Reading a two-helix binder against a Yippee domain surface

Let's begin with the surface the binder covers. It is a mixed patch: a run of helices showing oily and aromatic side chains, then the edge of a strand, then loops that carry polar groups. Acidic side chains sit beside the greasy ones, so a good partner has to bury oil and answer negative charge at once.

The target is a Yippee domain-containing protein from Mesangiospermae, the large group of flowering plants. Its partner is a 63-residue minibinder made of two helices. Everything here, structures and outcomes alike, is computed; nobody has measured whether any of these designs binds.

Target sequence: MLVLLLLAVSFCPPPPPPSSWPLSPWFACCSSFLPALPARLVDPYLSLPLPCFPLIDSVADWLRERGGAAMAELVGPRVYSCCHCRNHVCLHDDIISKAFQGRNGRAFLFSHAMNIAVGPKEDRQLMTGLHTVADIYCHDCREVLGWKYERAYEESQRYKEGKFIFEKAKIVKENW

Starting binder sequence: GKKKQIKMIMIIIRILKKILKKLIKEIQKKIKNKEKRRELIRKIYQILGKLRKLQRKLRKLMK

Modelled complex:
Amino acid sequence: MLVLLLLAVSFCPPPPPPSSWPLSPWFACCSSFLPALPARLVDPYLSLPLPCFPLIDSVADWLRERGGAAMAELVGPRVYSCCHCRNHVCLHDDIISKAFQGRNGRAFLFSHAMNIAVGPKEDRQLMTGLHTVADIYCHDCREVLGWKYERAYEESQRYKEGKFIFEKAKIVKENW
Amino acid sequence: GKKKQIKMIMIIIRILKKILKKLIKEIQKKIKNKEKRRELIRKIYQILGKLRKLQRKLRKLMK
């Protein structure tokens, strides 16, 4: 279940463009797709492009051999995905602070980011002083997700250096 | 050309699958250090993200 769920989430069809609201598109897609496909899931995946099939089979077989069901229940991390393409970009357990603001609402400070690209560095005068920041983009679809703090010139703000802001509106909860 | 790109992508996918298999085996060892375990989880998701992108590119090249 976890391997199929992870692979299905990872290989879900590209989310629809701007109408990819978290509650309906990705959950309904996965739920509708998986239930509609269980009887045909193996057959449609076997007839789909070859790379999808070998990946799913290999990982599923390996987890089945090692007690995959029990492992799946114990190892499911709380992960956030890109709001546009559902690529996995950060872990809930990597949140340092939820008390930040982005351009379009709340933002969370994370210690780590995954599957992102860092854009050009810019100096910005923030409420907390001068910072050098760089926007971060989804590596897959190039959606702007937030920014990285490259440097903080005020000593009290240096804990941000090397850390990542993800705007809440730009990420969705995956599997939780 | 496209045939050489396809061959290269398939090799990279094979390598990434081998790495993923090793990481999944490591995480099954009930790692006590929570930060070490989170590091492995992040690597797994990074590999899955790379595989997803490569497989999409492969599908486009094979059409």
């Amino acid at each position: 279940m976890l391997v199929l769920l992870l692979l299905a989430v990872s290989f879900c069809p590209p989310p629809p463009p701007p109408s990819s609201w978290p509650l309906s598109p990705w959950f309904a897609c996965c739920s509708s797709f998986l239930p509609a496909l269980p009887a045909r899931l193996v057959d449609p995946y076997l007839s789909l492009p070859l790379p999808c099939f070998p990946l799913i089979d290999s990982v599923a077989d390996w987890l089945r051999e090692r007690g995959g069901a029990a492992m799946a229940e114990l190892v499911g991390p709380r992960v956030y995905s890109c709001c546009h393409c559902r690529n996995h970009v950060c872990l809930h357990d990597d949140i340092i602070s939820k008390a930040f603001q982005g351009r379009n609402g709340r933002a969370f400070l994370f210690s780590h980011a995954m599957n992102i690209a860092v854009g050009p560095k810019e100096d910005r005068q923030l409420m907390t002083g001068l910072h050098t920041v760089a926007d971060i983009y989804c590596h897959d679809c190039r959606e702007v997700l937030g920014w990285k703090y490259e440097r903080a010139y005020e000593e009290s703000q240096r804990y941000k250096e090397g850390k990542f802001i993800f705007e809440k509106a730009k990420i969705v909860k995956e599997n939780w | 050309g496209k045939k050489k790109q396809i061959k290269m992508i398939m090799i990279i996918i094979r390598i990434l699958k081998k790495i993923l298999k090793k990481l999944i085996k490591e995480i099954q060892k009930k790692i006590k250090n929570k930060e070490k375990r989170r590091e492995l989880i992040r690597k797994i998701y990074q590999i899955l993200g790379k595989l997803r992108k490569l497989q999409r590119k492969l599908r486009k090249l094979m059409k």

In the starting model, the second binder helix does most of the work. Y45 sits at the center, packing against target residues P77, V79, H88, L91 and M114, while its backbone hydrogen-bonds to N115. Nearby, R38 and R42 form salt bridges with target D94, and I41 packs on P77 and L91. Further along, R52 and R56 pair with target D140, and K53 reaches H139. The first helix contributes I24, against target L63. This design is our first template, and each variant is compared with the best design so far.

The first variant carries Y45→Q, in the middle of the second helix. Following Y45→Q, the complex is predicted to show severely impaired binding, and the template stays. The tyrosine had laid an aromatic ring over a mostly oily pocket. For Q45 the model finds no placement we can trust, so there are no new contacts to read. A plausible reason is that glutamine, polar and without a ring, is a poor filler for that pocket.

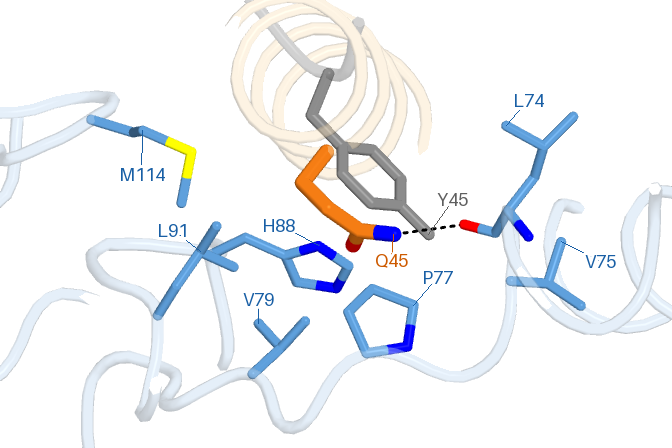
Close-up of Y45→Q, old side chain gray and new one orange, with target residues L74, V75, P77, V79, H88, L91 and M114 in blue. Dashes in these pictures mark polar contacts in a single prediction; some don't hold up in repeat predictions, and the text doesn't count them.

One turn earlier on the same helix sits R42. The charge-reversing mutation R42→E in the binder is predicted to weaken binding to the target by a wide margin, so the template is kept. R42 packs along target L91, H112 and M114 and makes a salt bridge with D94. The modelled position of E42 is not reliable, but the charge is suggestive: a negative side chain facing D94 would probably be repelled where arginine was attracted.

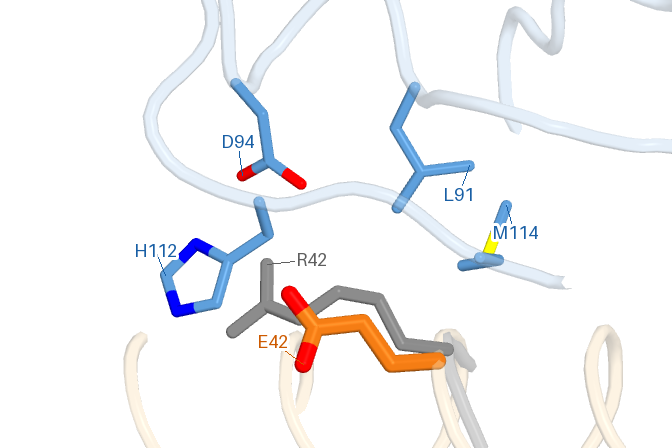
Close-up of R42→E, laid onto the earlier design's pose, with target residues L91, D94, H112 and M114.

Now a pair, one mutation on each helix: I24→Y and R38→H. Placed together in the template, they are predicted to shift binding to the target unfavorably, and far so; the template is unchanged. I24 had packed on target L63, and R38 had packed on D93 and bridged to D94. Neither new side chain is placed with confidence. Histidine is a less dependable positive charge than arginine, which may matter beside two aspartates, but the pair doesn't tell us which mutation does the damage.

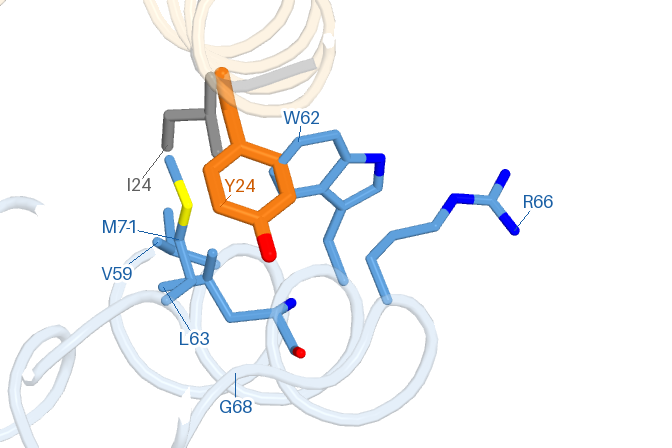
Close-up of I24→Y, laid onto the earlier design's pose, with target residues V59, W62, L63, R66, G68 and M71.

Towards the far end of the second helix we come to K53→R. Against the template, the prediction is stronger, and this variant becomes the new template. K53 packed on target H139 and hydrogen-bonded to its backbone. R53 hydrogen-bonds to N115 and H139, packs on H139 and D140, and adds a salt bridge with D140. Both side chains are positive, so the likely advantage is arginine's broader head, which can serve several partners at once. The gain has a cost: as the pose shifts, R52 loses its contacts with target C85 and N87, and Q55 leaves L55. On the other helix, I27 picks up L74.

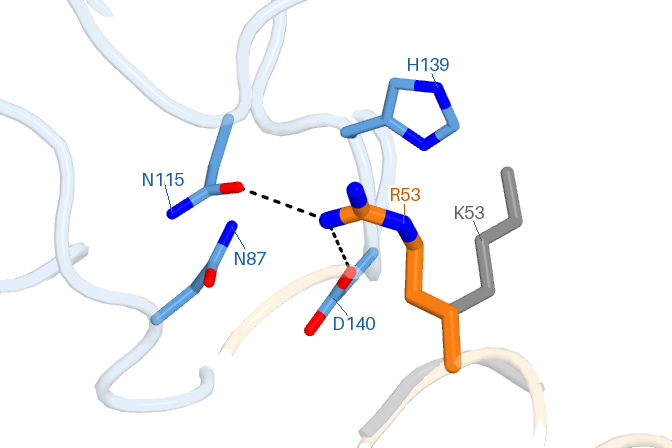
Close-up of K53→R, with the old binder laid onto the new pose and target residues N87, N115, H139 and D140.

On the first helix, R14 lies against target D43, and the mutation is R14→M. Computed for R14→M: essentially unaltered binding to the target, so the template stays. M14 has no lasting contact with the target, and the pose moves a little. Losing a positive charge near an aspartate might be expected to hurt; that it hardly registers suggests this contact was adding little.

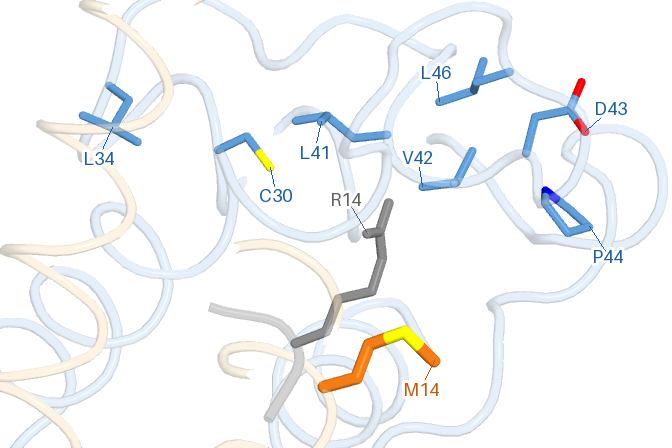
Close-up of R14→M, with target residues C30, L34, L41, V42, D43, P44 and L46.

The following variant joins R42→A to Q55→Y, both on the second helix. Following R42→A/Q55→Y, the complex is predicted to show far weaker binding, and the template is retained. R42 still had its packing on L91, H112 and M114 and its bridge to D94. Q55 had settled against target I56 and D57, its side chain hydrogen-bonded to the backbone of I56. Neither replacement gets a dependable position. Alanine can offer neither the charge nor the reach of arginine, which fits the poor result for glutamate at 42, though Q55→Y may share the blame.

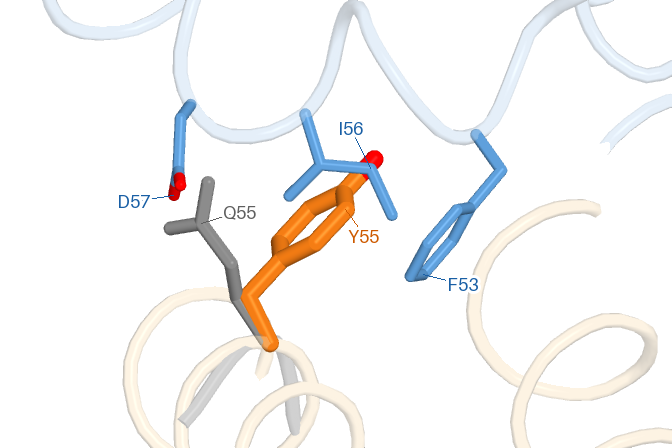
Close-up of Q55→Y, laid onto the earlier design's pose, with target residues F53, I56 and D57.

Near the start of the first helix is K7, which has no stable contact with the target. The mutation K7→H in the binder is predicted to leave binding about as it is, and the template stands. H7 finds no stable contact either. The pose drifts and I27 loses its touch on target L74, without much consequence in the prediction. The simplest reading is that position 7 lies outside the working interface.

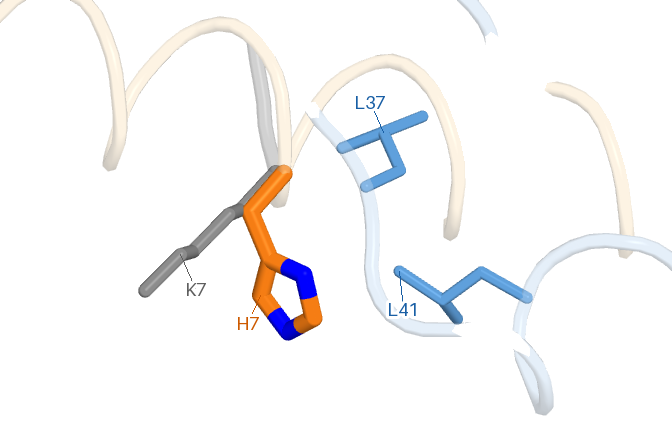
Close-up of K7→H, with the old binder laid onto the new pose and target residues L37 and L41.

Still closer to that end is K4, another lysine without a target partner. K4→L, when placed in the template, is predicted to leave binding roughly where it was, so nothing is carried forward. L4 also makes no stable contact. Swapping charge for oil seems to matter little where there is no target surface to meet.

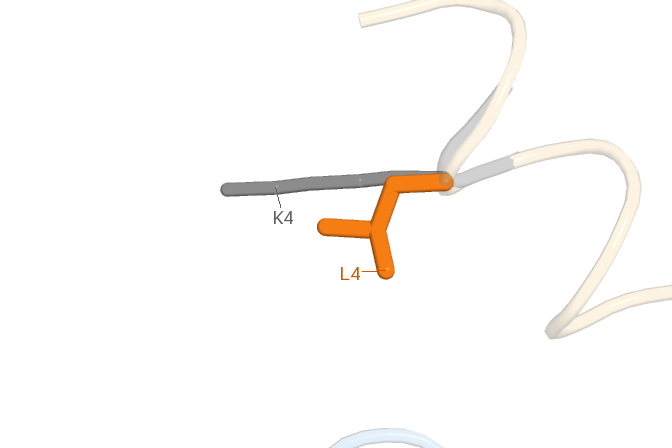
Close-up of K4→L, with the old binder laid onto the new pose and no target residue close enough to be drawn.

Here is another pair, R14→P on the first helix and R38→E on the second. Against the template, R14→P/R38→E is predicted to be weaker, and the template holds. P14 only grazes target D43. E38 places a negative charge close to D93 and D94, where R38 had packed on one and bridged to the other. I44 gains a contact with M71, evidently not enough to compensate. Repulsion at 38 is a likely contributor, but proline tends to disrupt helices, so the two effects can't be separated.

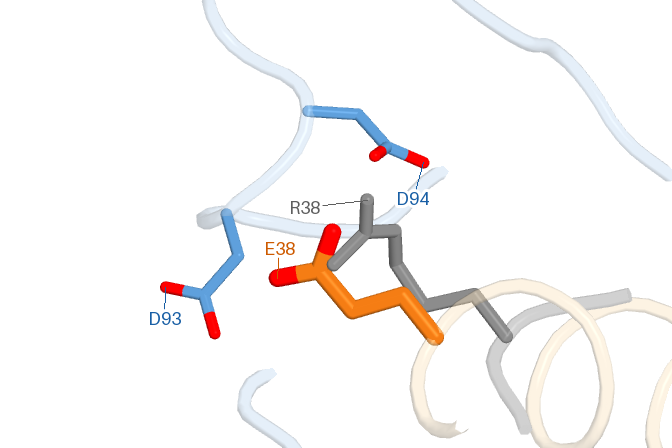
Close-up of R38→E, with target residues D93 and D94.

Next come K7→R and I24→Y, both on the first helix. Computed for K7→R/I24→Y: tighter binding to the target, and this variant becomes the template. In the outgoing template neither K7 nor I24 had a stable contact. R7 still has none. Y24 packs on target M71, and its side chain hydrogen-bonds to the backbone of R66. Around it, K17 now packs on W62, and I27 moves from L74 to V75. Tyrosine's mix of ring and hydroxyl plausibly suits a spot offering both oil and a polar backbone. We've seen I24→Y before in a variant that did badly, but there it came with R38→H and in an earlier pose.

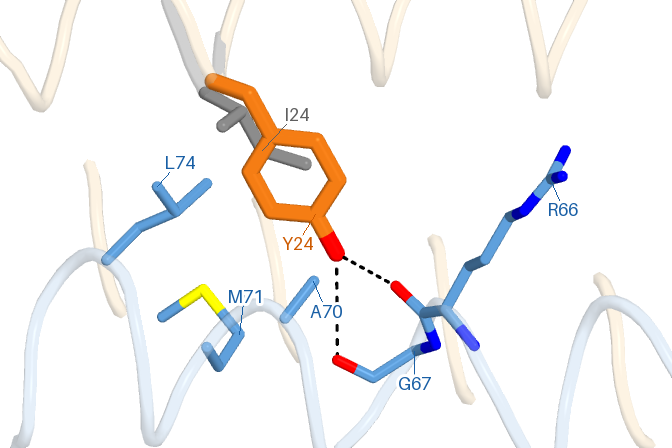
Close-up of I24→Y, with the old binder laid onto the new pose and target residues R66, G67, A70, M71 and L74.

We return to the central tyrosine with Y45→F, joined by G1→S at the loose front end. Following G1→S/Y45→F, the complex is predicted to show impaired binding, so the template stays. Position 1 touches nothing before or after. F45 keeps its packing on P77, V79, H88, L91 and M114, and the backbone hydrogen bond to N115, but loses M71. K17 and L20 both come away from target W62, while M8 gains L34. These losses fit the weaker prediction, though they don't show why removing one hydroxyl would cause them.

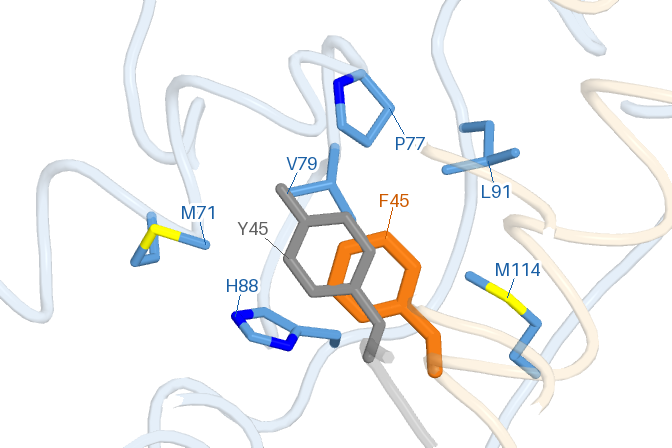
Close-up of Y45→F, with target residues M71, P77, V79, H88, L91 and M114.

The next mutation, R7→K, puts the original lysine back while leaving Y24 in place. R7→K in the binder is predicted to leave binding to the target about as it is, and the template is kept. K7 does no more than brush target L48. This is a helpful control: since arginine at 7 can be undone at little cost, the earlier gain probably belongs mostly to I24→Y.

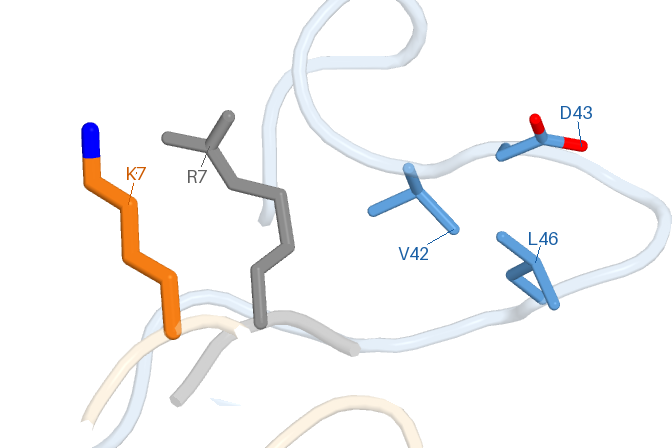
Close-up of R7→K, with target residues V42, D43 and L46.

Now K17→I on the first helix, with L58→M on the second. Placed in the template, K17→I/L58→M is predicted to shift binding far in the unfavorable direction, and the template remains. K17 had packed on target W62; I17 has no stable contact. L58 had only skimmed I56, and M58 loses even that. The binder also adopts a different pose, and these small local losses don't account for so large a drop.

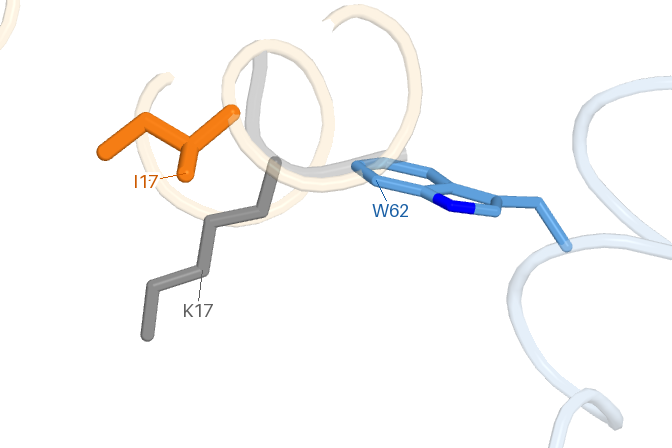
Close-up of K17→I, with the old binder laid onto the new pose and target residue W62.

On the second helix we take R37→S with Q46→L. Against the template, R37→S/Q46→L is predicted to be far weaker, and the template stands. R37 barely met target V75, and S37 does the same. Q46 packed on M114, and so does L46. The listed contacts survive, yet the overall pose is different, so the contacts at these two positions offer no explanation.

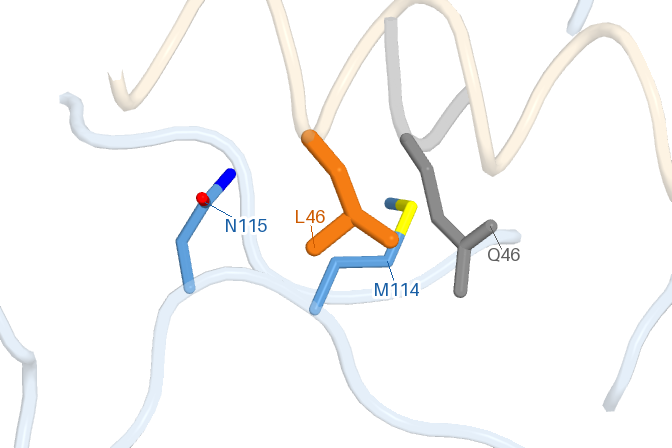
Close-up of Q46→L, with target residues M114 and N115.

Two methionines now enter the first helix, R14→M and K17→M. Computed for R14→M/K17→M: nearly unaltered binding to the target, so the template is not replaced. R14 had no stable contact in this template, whereas M14 packs on target F33 and L34, oil against oil. M17 gives up W62 and merely skims F27 and S31. Elsewhere, R59 gains a salt bridge with D57. Gains and losses may roughly cancel. Notice too that K17's contact with W62 can go without a large penalty, at least in this combination.

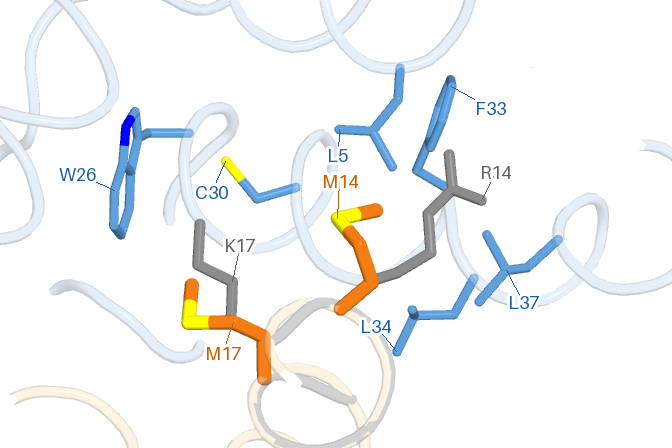
Close-up of R14→M and K17→M, with the old binder laid onto the new pose and target residues L5, W26, C30, F33, L34 and L37.

R42 comes up again with R42→Y, alongside Q28→I on the first helix. Following Q28→I/R42→Y, the complex is predicted to show drastically impaired binding, and the template stays. Q28 had packed on target L74; R42 had its usual packing and its bridge to D94. Neither new side chain has a trustworthy position. Tyrosine brings a ring but no positive charge for D94, a likely handicap, though Q28→I can't be cleared.

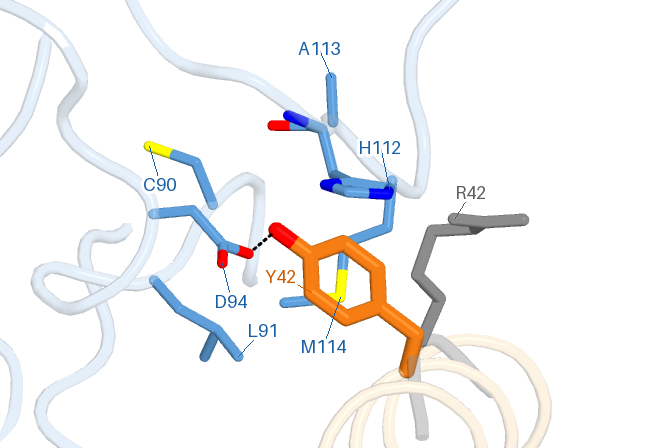
Close-up of R42→Y, with target residues C90, L91, D94, H112, A113 and M114.

Near the tail of the second helix, M62 packs on target F53, and the mutation is M62→L. Placed in the template, M62→L is predicted to leave binding about where it was, so the template is unchanged. L62 packs on I56 instead of F53. One oily side chain replaces another and finds another oily neighbor, which fits the flat result.

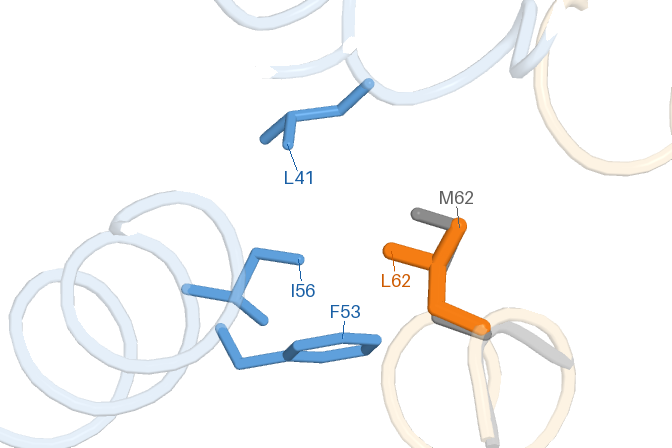
Close-up of M62→L, with the old binder laid onto the new pose and target residues L41, F53 and I56.

The best design overall is therefore the template carrying K53→R, K7→R and I24→Y, predicted to be far better than the start.

Final binder sequence: GKKKQIRMIMIIIRILKKILKKLYKEIQKKIKNKEKRRELIRKIYQILGKLRRLQRKLRKLMK

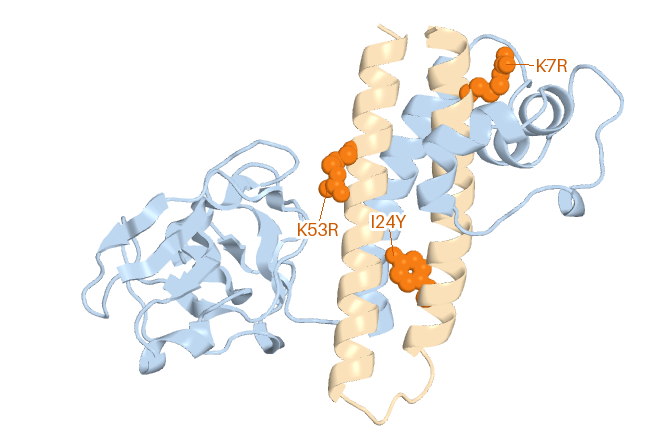
The whole final complex, target pale blue and binder pale orange, with the side chains that differ from the start as orange spheres.

So what does this target want? The predictions favor a second helix built around tyrosine at 45, over the pocket formed by P77, V79, H88, L91 and M114. Glutamine there fares far worse, and phenylalanine worse, though the latter came with G1→S. Position 42 wants arginine beside D94: glutamate alone is far worse, and alanine and tyrosine fail in company. Arginine at 38 looks valuable for D93 and D94, but histidine and glutamate were tried only in pairs. At 53, arginine is favored over lysine, reaching N115, H139 and D140.

On the first helix, tyrosine at 24 is favored in the later pose, meeting M71 and the backbone of R66. Positions 4 and 7 tolerate change, 14 accepts methionine, and 62 accepts either methionine or leucine. Position 17 is less clear: methionine passes beside M14, while isoleucine fails beside M58. Position 46 stays open, since its leucine came with a second mutation.

What to avoid, then, is negative charge facing D93 and D94, a polar side chain without a ring in the central pocket, and trading away the arginine at 42. And a preserved contact is no guarantee: when the whole pose changes, a variant can be predicted to fail with its local contacts intact.